A nanobody against a Rhodobacterales acetolactate synthase

The starting design is a 126-residue nanobody modelled with all three CDR loops against an acetolactate synthase sequence from Rhodobacterales. Every structure and every effect on binding described here comes from computation, not experiment.

Target: MHLSDVLLDNNPGELWVRFRFIAPKIGSDIGRIGYDVASVDMEHLCQTLAVTYVAKYELDAARVVISLSDRPIEFGRTSPDATQFFEAYRLEQSRCIWEGL

Starting nanobody: QVQLQESGGGLVQAGGSLRLSCAASGGTSRIGQMAWFRQAPGKAREFAAGIEIYEGATDYEDSVKGRFTISRDNAKNTMYLQMNSLKPEDTAVYYCAALRSGEYIPGVSADEVNYWGKGTQVTVSS

Numbering runs sequentially along each chain, without an antibody scheme. The site centres on the target strand carrying Q84, F85 and F86. In the binder's CDR3, G102 and Y104 form main-chain hydrogen bonds with that strand at F86 and Q84, while E103 lies against the target's F85 and makes a salt bridge with its R32.

In CDR2, the binder's E52, Y54 and E55 gather around the target's F86. E55 also pairs with the target's R20 and hydrogen-bonds to the backbone of its G76, in a loop that A57 touches as well. From CDR1, R30 rests on the target's W98 and forms a salt bridge with its E87.

Carrying G102I, the binder forms an interaction predicted to be weaker than that of the starting design. The isoleucine reaches the target's Y35 and F85, but the main-chain bond to F86 goes, as does the one between binder Y104 and target Q84. A branched side chain here probably pushes CDR3 off the strand, so the substitution is not kept.

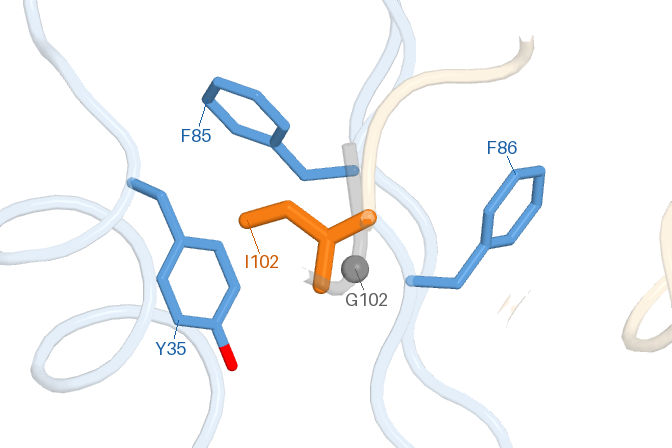
G102I near the target's Y35, F85 and F86, with the old side chain gray, the new one orange and target residues blue. Dashes in these pictures mark polar contacts in a single prediction; the text follows the consensus of the predictions, so the two can differ.

Probably, R30K/Y54F/G102Q leaves the binder holding the target less tightly than the starting design does. The variant cannot be placed reliably, so there are no new contacts to read. The first two substitutions look conservative, whereas the third puts a long side chain on the strand-pairing glycine, but their effects cannot be separated.

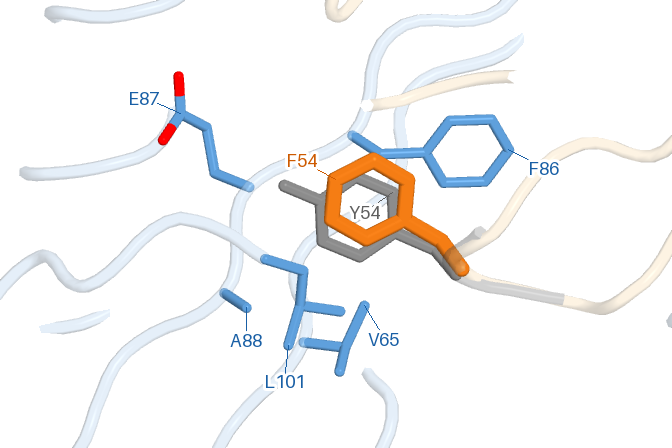
Y54F with the target's V65, F86, E87, A88 and L101.

For the S29F/A57I variant, binding probably improves over the starting design. In CDR1, S29 only grazed the target's W98, whereas F29 lies against its L101 and shares a main-chain hydrogen bond with it. In CDR2, I57 keeps the alanine's contacts with target R77 and T78 and adds G76 and F86, plausibly filling space between loop and strand. Either substitution could be responsible, and both go forward in what is now the best design so far.

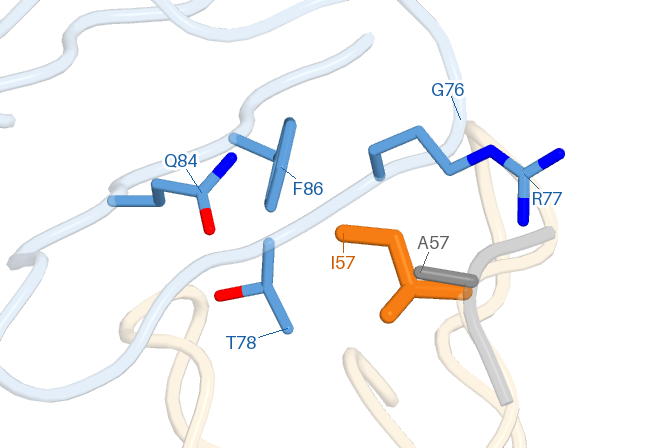
A57I among the target's G76, R77, T78, Q84 and F86.

Introducing Y54T into this binder raises its predicted affinity further. The tyrosine lay against the target's W16 and A88. Threonine gives those up, touches V65 and preserves the backbone hydrogen bond to R18. Meanwhile the binder's G102 gains a backbone hydrogen bond to target Y35, and its Y104 reaches F86. My reading is that the smaller residue lets the loops settle more closely onto the sheet. T54 is carried forward.

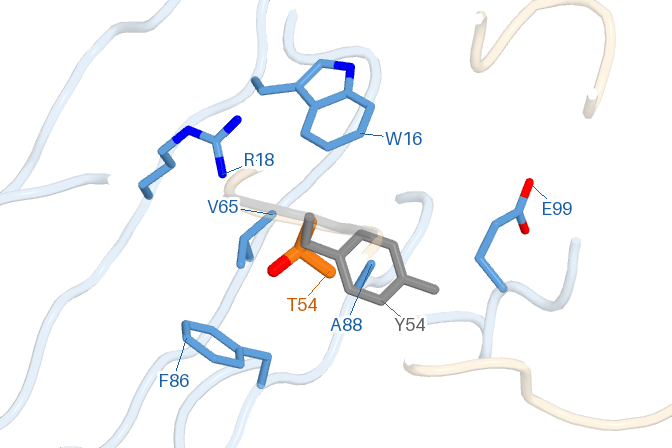
Y54T with the target's W16, R18, V65, F86 and A88.

Next to the best design so far, the I53V variant is predicted to bind about equally well. This CDR2 isoleucine has no persistent target contact at this stage, and valine only brushes the target's L101. Removing a carbon here seems to matter little, and I53 stays.

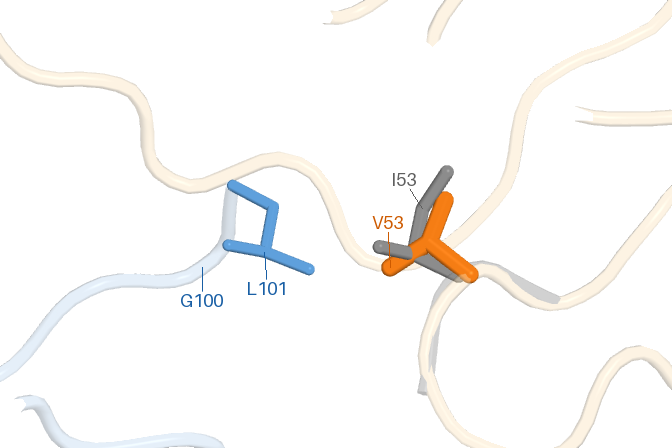
I53V beside the target's G100 and L101.

The interaction made by the R30F/G102F variant is predicted to lose a great deal of strength against the best design so far, and no dependable arrangement of the complex emerges. Phenylalanine cannot reproduce R30's hydrogen bond to target Y35 or its salt bridge with E87, and a ring at binder position 102 may crowd the strand. Either could be to blame.

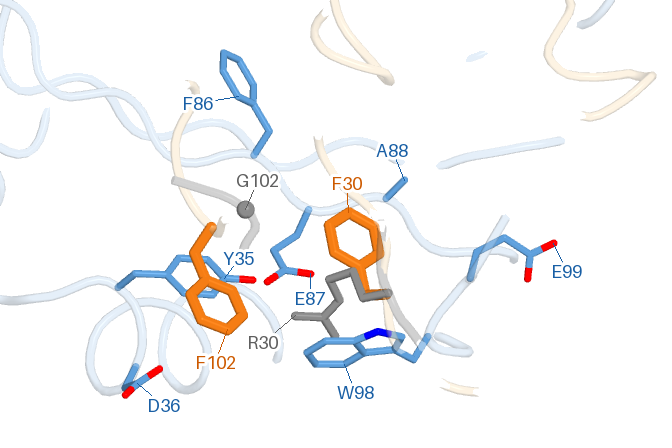
R30F/G102F laid onto the earlier design's pose, with the target's Y35, F86, E87 and W98.

Carrying R30V, the binder forms an interaction computed to be weaker than that of the best design so far. Valine still touches the target's W98, but it is too short and nonpolar to keep the bonds with Y35 and E87. With this substitution tested alone, the arginine's reach and polar tip appear to be worth something.

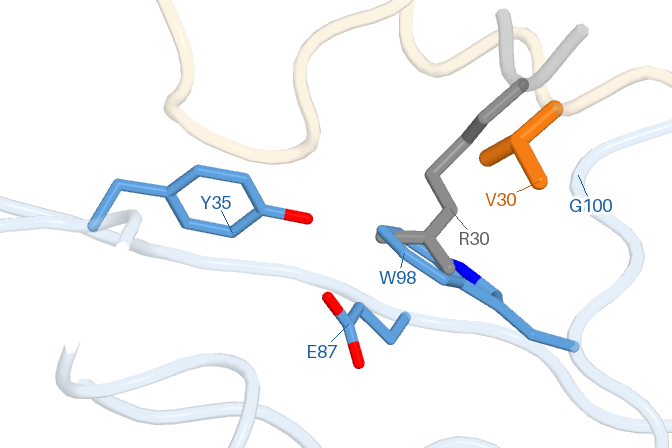
R30V with the target's Y35, E87, W98 and G100.

Probably, F29L/S101R/G102A leaves the binder holding the target far less tightly. L29 only skims the target's G100 and L101, as F29 does by this stage. The binder's R101 improves on the serine's faint contact with target Y35 and adds a salt bridge to E87. A102, however, loses the glycine's backbone hydrogen bonds to Y35 and F86. I suspect that loss outweighs the new charge pair, though the alanine is not tested alone.

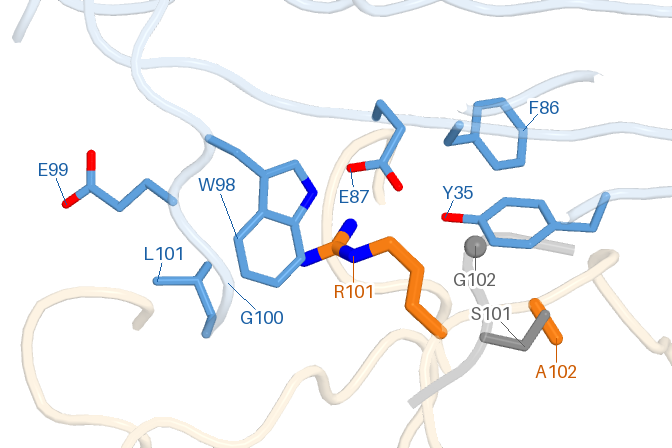
G102A and S101R with the target's Y35, F86, E87 and W98.

For the E52Q/I57P/Y104W variant, binding probably deteriorates sharply. Q52 still meets the target's F86, and W104 keeps the main-chain bond to Q84. P57, however, retains only F86 of the isoleucine's partners, letting go of the target's G76 to T78, and the binder's E55 loses its hydrogen bond to G76. Proline may distort CDR2, although the other substitutions could contribute.

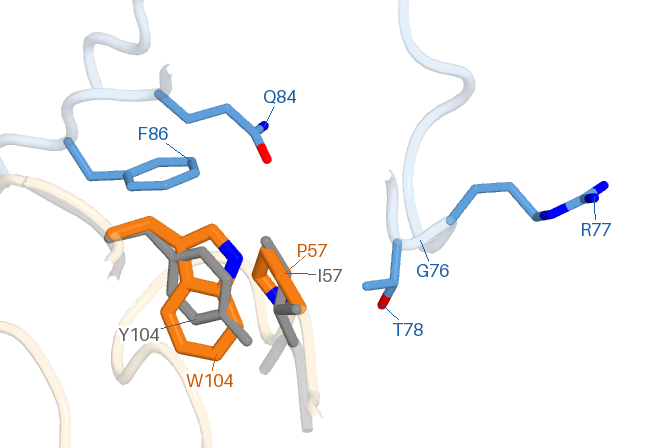
I57P and Y104W with the target's G76, R77, T78, Q84 and F86.

Introducing I53V/Y104W/G107N raises predicted affinity above that of the best design so far. The contacts do not explain why. Neither V53 nor N107, in CDR3, steadily touches the target, and W104 keeps the main-chain bond to target Q84 while shedding the tyrosine's contacts with T78 and F86. Elsewhere, binder E55 gains contact with target G76, and binder R30 draws away from E87. I53V was about neutral alone, which hints at the CDR3 pair without singling out either. All three are carried forward.

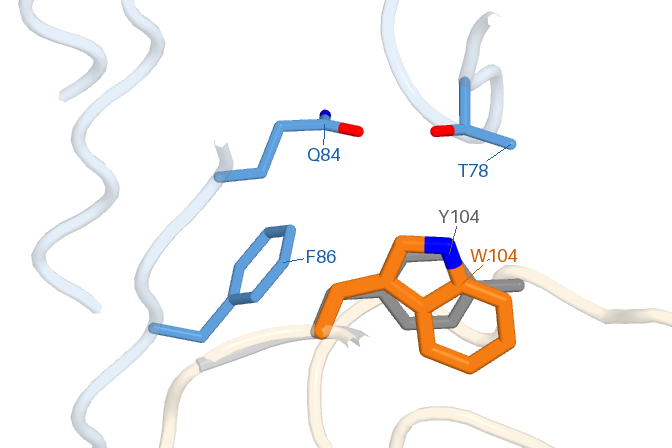
Y104W with the target's T78, Q84 and F86.

Next to the best design so far, the G27H/R30K/E103Y variant is predicted to bind much worse. H27 in CDR1 stays clear of the target, and K30 keeps target W98 while forming a salt bridge with E87. Y103 lies against the target's Y35 and F85, as the glutamate did, but cannot pair with R32. The binder also loses the G102 bond to Y35 and the T54 contact with V65, suggesting a disturbance that spreads across the interface.

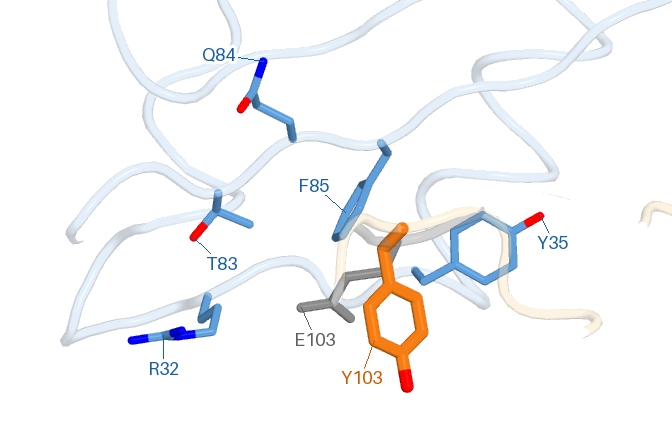
E103Y with the target's R32, Y35, T83, Q84 and F85.

The interaction made by the E103A variant is predicted to keep roughly the strength of the best design so far. Alanine gives up the salt bridge to the target's R32 yet still touches Y35 and F85. That charge pair therefore seems to add little, perhaps because water competes for it, and its loss alone is unlikely to explain the previous design. E103 stays.

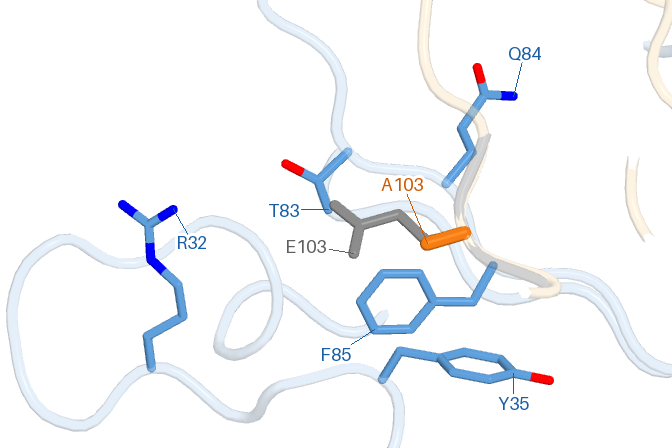
E103A with the target's R32, Y35, T83, Q84 and F85.

Carrying T28I/E52R/E55T, the binder forms an interaction expected to be far weaker than that of the best design so far, and the model finds no convincing placement. T28 had no lasting target contact, which points toward CDR2. There, E52 and E55 both touched the target's F86, and E55 also held its F75 and G76. Losing both acids and adding a positive charge may be unwelcome near the target's R18, R20 and R77.

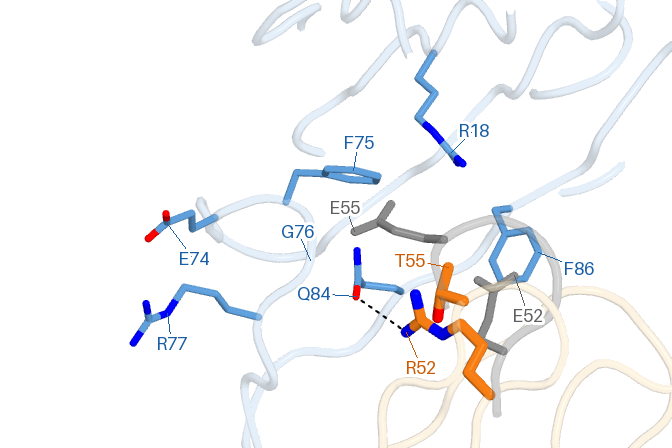
E55T and E52R with the target's R18, F75, G76, R77 and F86.

Probably, G102K leaves the binder holding the target much less tightly. The lysine retains the main-chain bond to target F86, lies against Y35 and adds a salt bridge with E87. Yet the backbone hydrogen bond to Y35 disappears, along with binder E103's contact with that ring. Apparently a favorable charge does not repay the cost of fitting a side chain here.

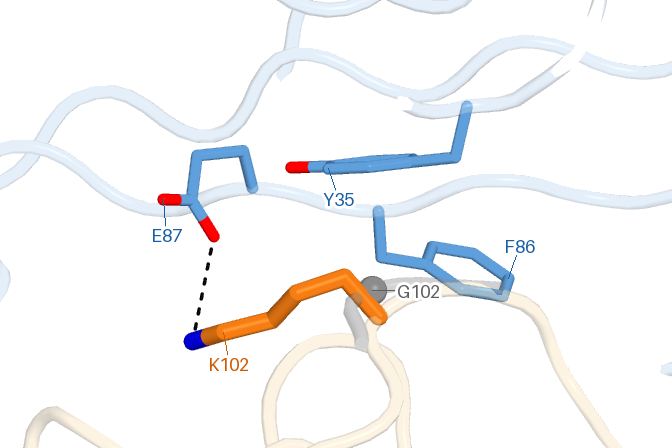
G102K with the target's Y35, F86 and E87.

For the E52D/S101T variant, binding probably deteriorates. D52 still touches the target's F86, and T101, like the serine, only grazes its Y35. Binder T54 gains contact with F86, while binder E55 loses some with target G76. These small shifts offer no clear explanation, and neither substitution is kept.

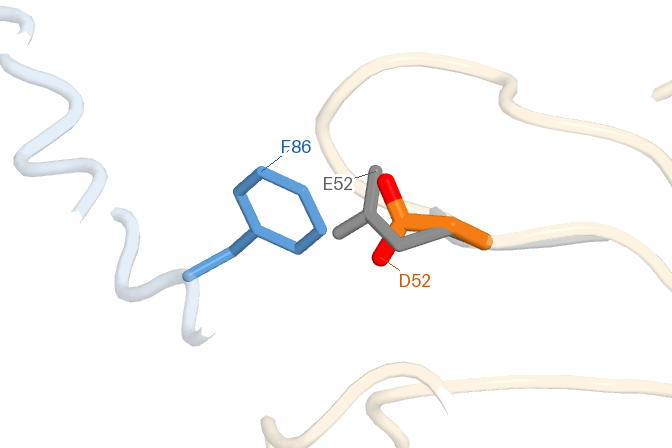
E52D beside the target's F86.

Introducing G27K/T54R/I57H greatly lowers predicted affinity, leaving the binder without a trustworthy position on the target. G27 made no steady contact, but T54 sat by the target's V65 and R18, and I57 spanned its G76 to T78 loop and F86. Arginine brings bulk and positive charge close to R18, and histidine is more polar than isoleucine. Either could plausibly unseat CDR2.

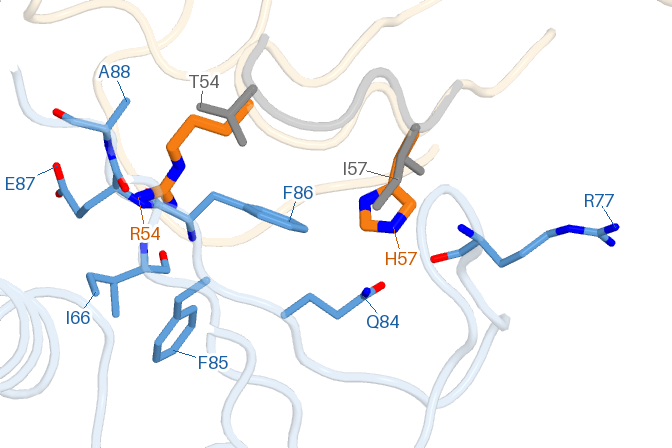
T54R and I57H laid onto the earlier design's pose, with the target's R77, Q84, F85, F86 and A88.

Next to the best design so far, the G102D variant is predicted to bind far worse. The binder adopts a different pose, in which D102 hydrogen-bonds through its backbone to the target's T78 in place of Y35 and F86. Repulsion from target E87 may contribute, but isoleucine and lysine were also unfavorable, so the shared problem is more likely the loss of glycine's small size and flexibility.

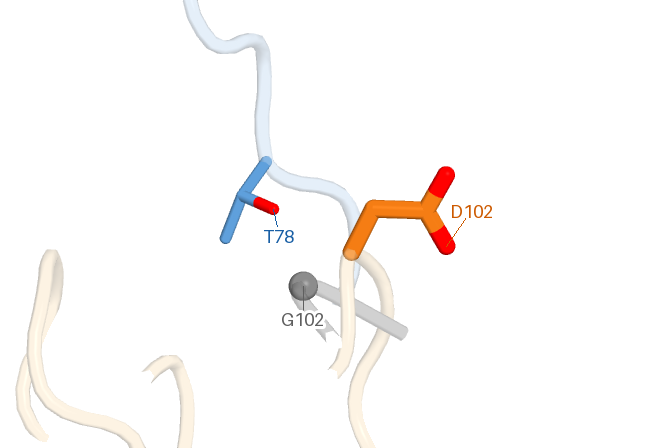
G102D and the target's T78, with the old binder laid onto the new pose.

The interaction made by the F29I/R30I/T54A variant is predicted to lose much of the strength of the best design so far. I29 sits more firmly on the target's L101 than the phenylalanine did, but I30 leaves W98 and merely brushes R63, A88 and E99. A54 keeps the backbone bond to target R18 while losing V65. Both losses may count, and their shares cannot be separated.

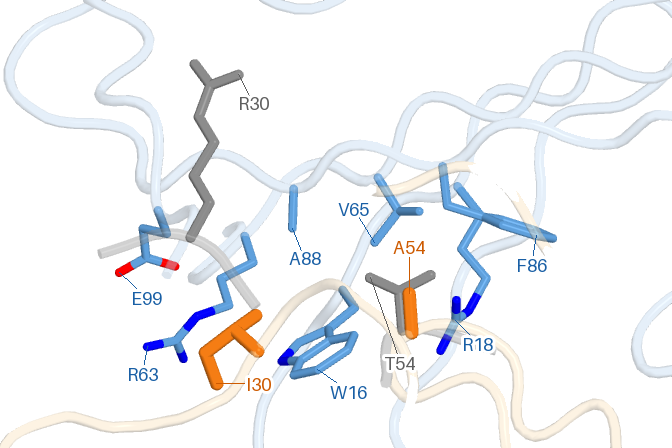
T54A and R30I with the target's R18, R63, V65, A88 and E99.

The best design overall carries S29F/I53V/Y54T/A57I/Y104W/G107N. Its interface is modelled with confidence, and its predicted binding is far better than that of the starting design.

Final nanobody: QVQLQESGGGLVQAGGSLRLSCAASGGTFRIGQMAWFRQAPGKAREFAAGIEVTEGITDYEDSVKGRFTISRDNAKNTMYLQMNSLKPEDTAVYYCAALRSGEWIPNVSADEVNYWGKGTQVTVSS

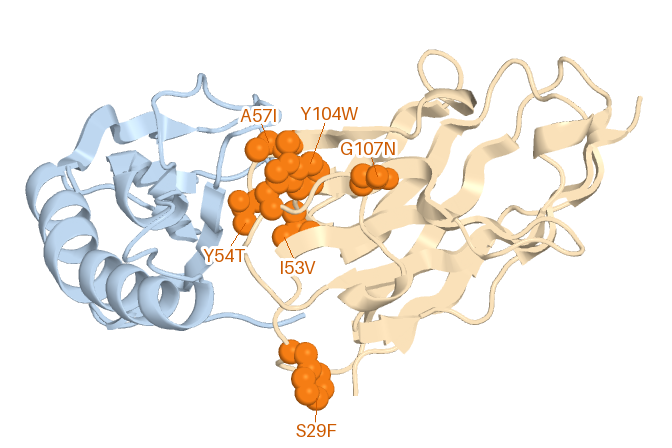
The whole final complex, with the target pale blue, the binder pale orange and side chains that differ from the start as orange spheres.

For this target, the predictions favor a CDR3 whose backbone pairs with the Q84 to F86 strand. Glycine at binder position 102 is the clearest requirement, since every design replacing it fares worse. Position 104 supplies the other main-chain bond and accommodates tyrosine or tryptophan, while position 103 can touch the target's Y35 and F85 with either glutamate or alanine.

In CDR2, the predictions favor compact threonine over tyrosine at 54, beside the target's V65 and R18, and hydrophobic isoleucine at 57, between its G76 to T78 loop and F86. The glutamates at 52 and 55 are best retained, although they were only changed in combination. In CDR1, arginine at 30 is preferred, resting on the target's W98. F29 and N107 arrive with predicted gains, but neither has a firm final contact or a separate test.

The things to avoid are any side chain at binder position 102, short hydrophobic residues at 30 and, more tentatively, proline or added positive charge in CDR2. Nor should an extra salt bridge to the target's E87 be taken as progress, because the designs that gain one while losing backbone hydrogen bonds at position 102 are all predicted to bind much worse.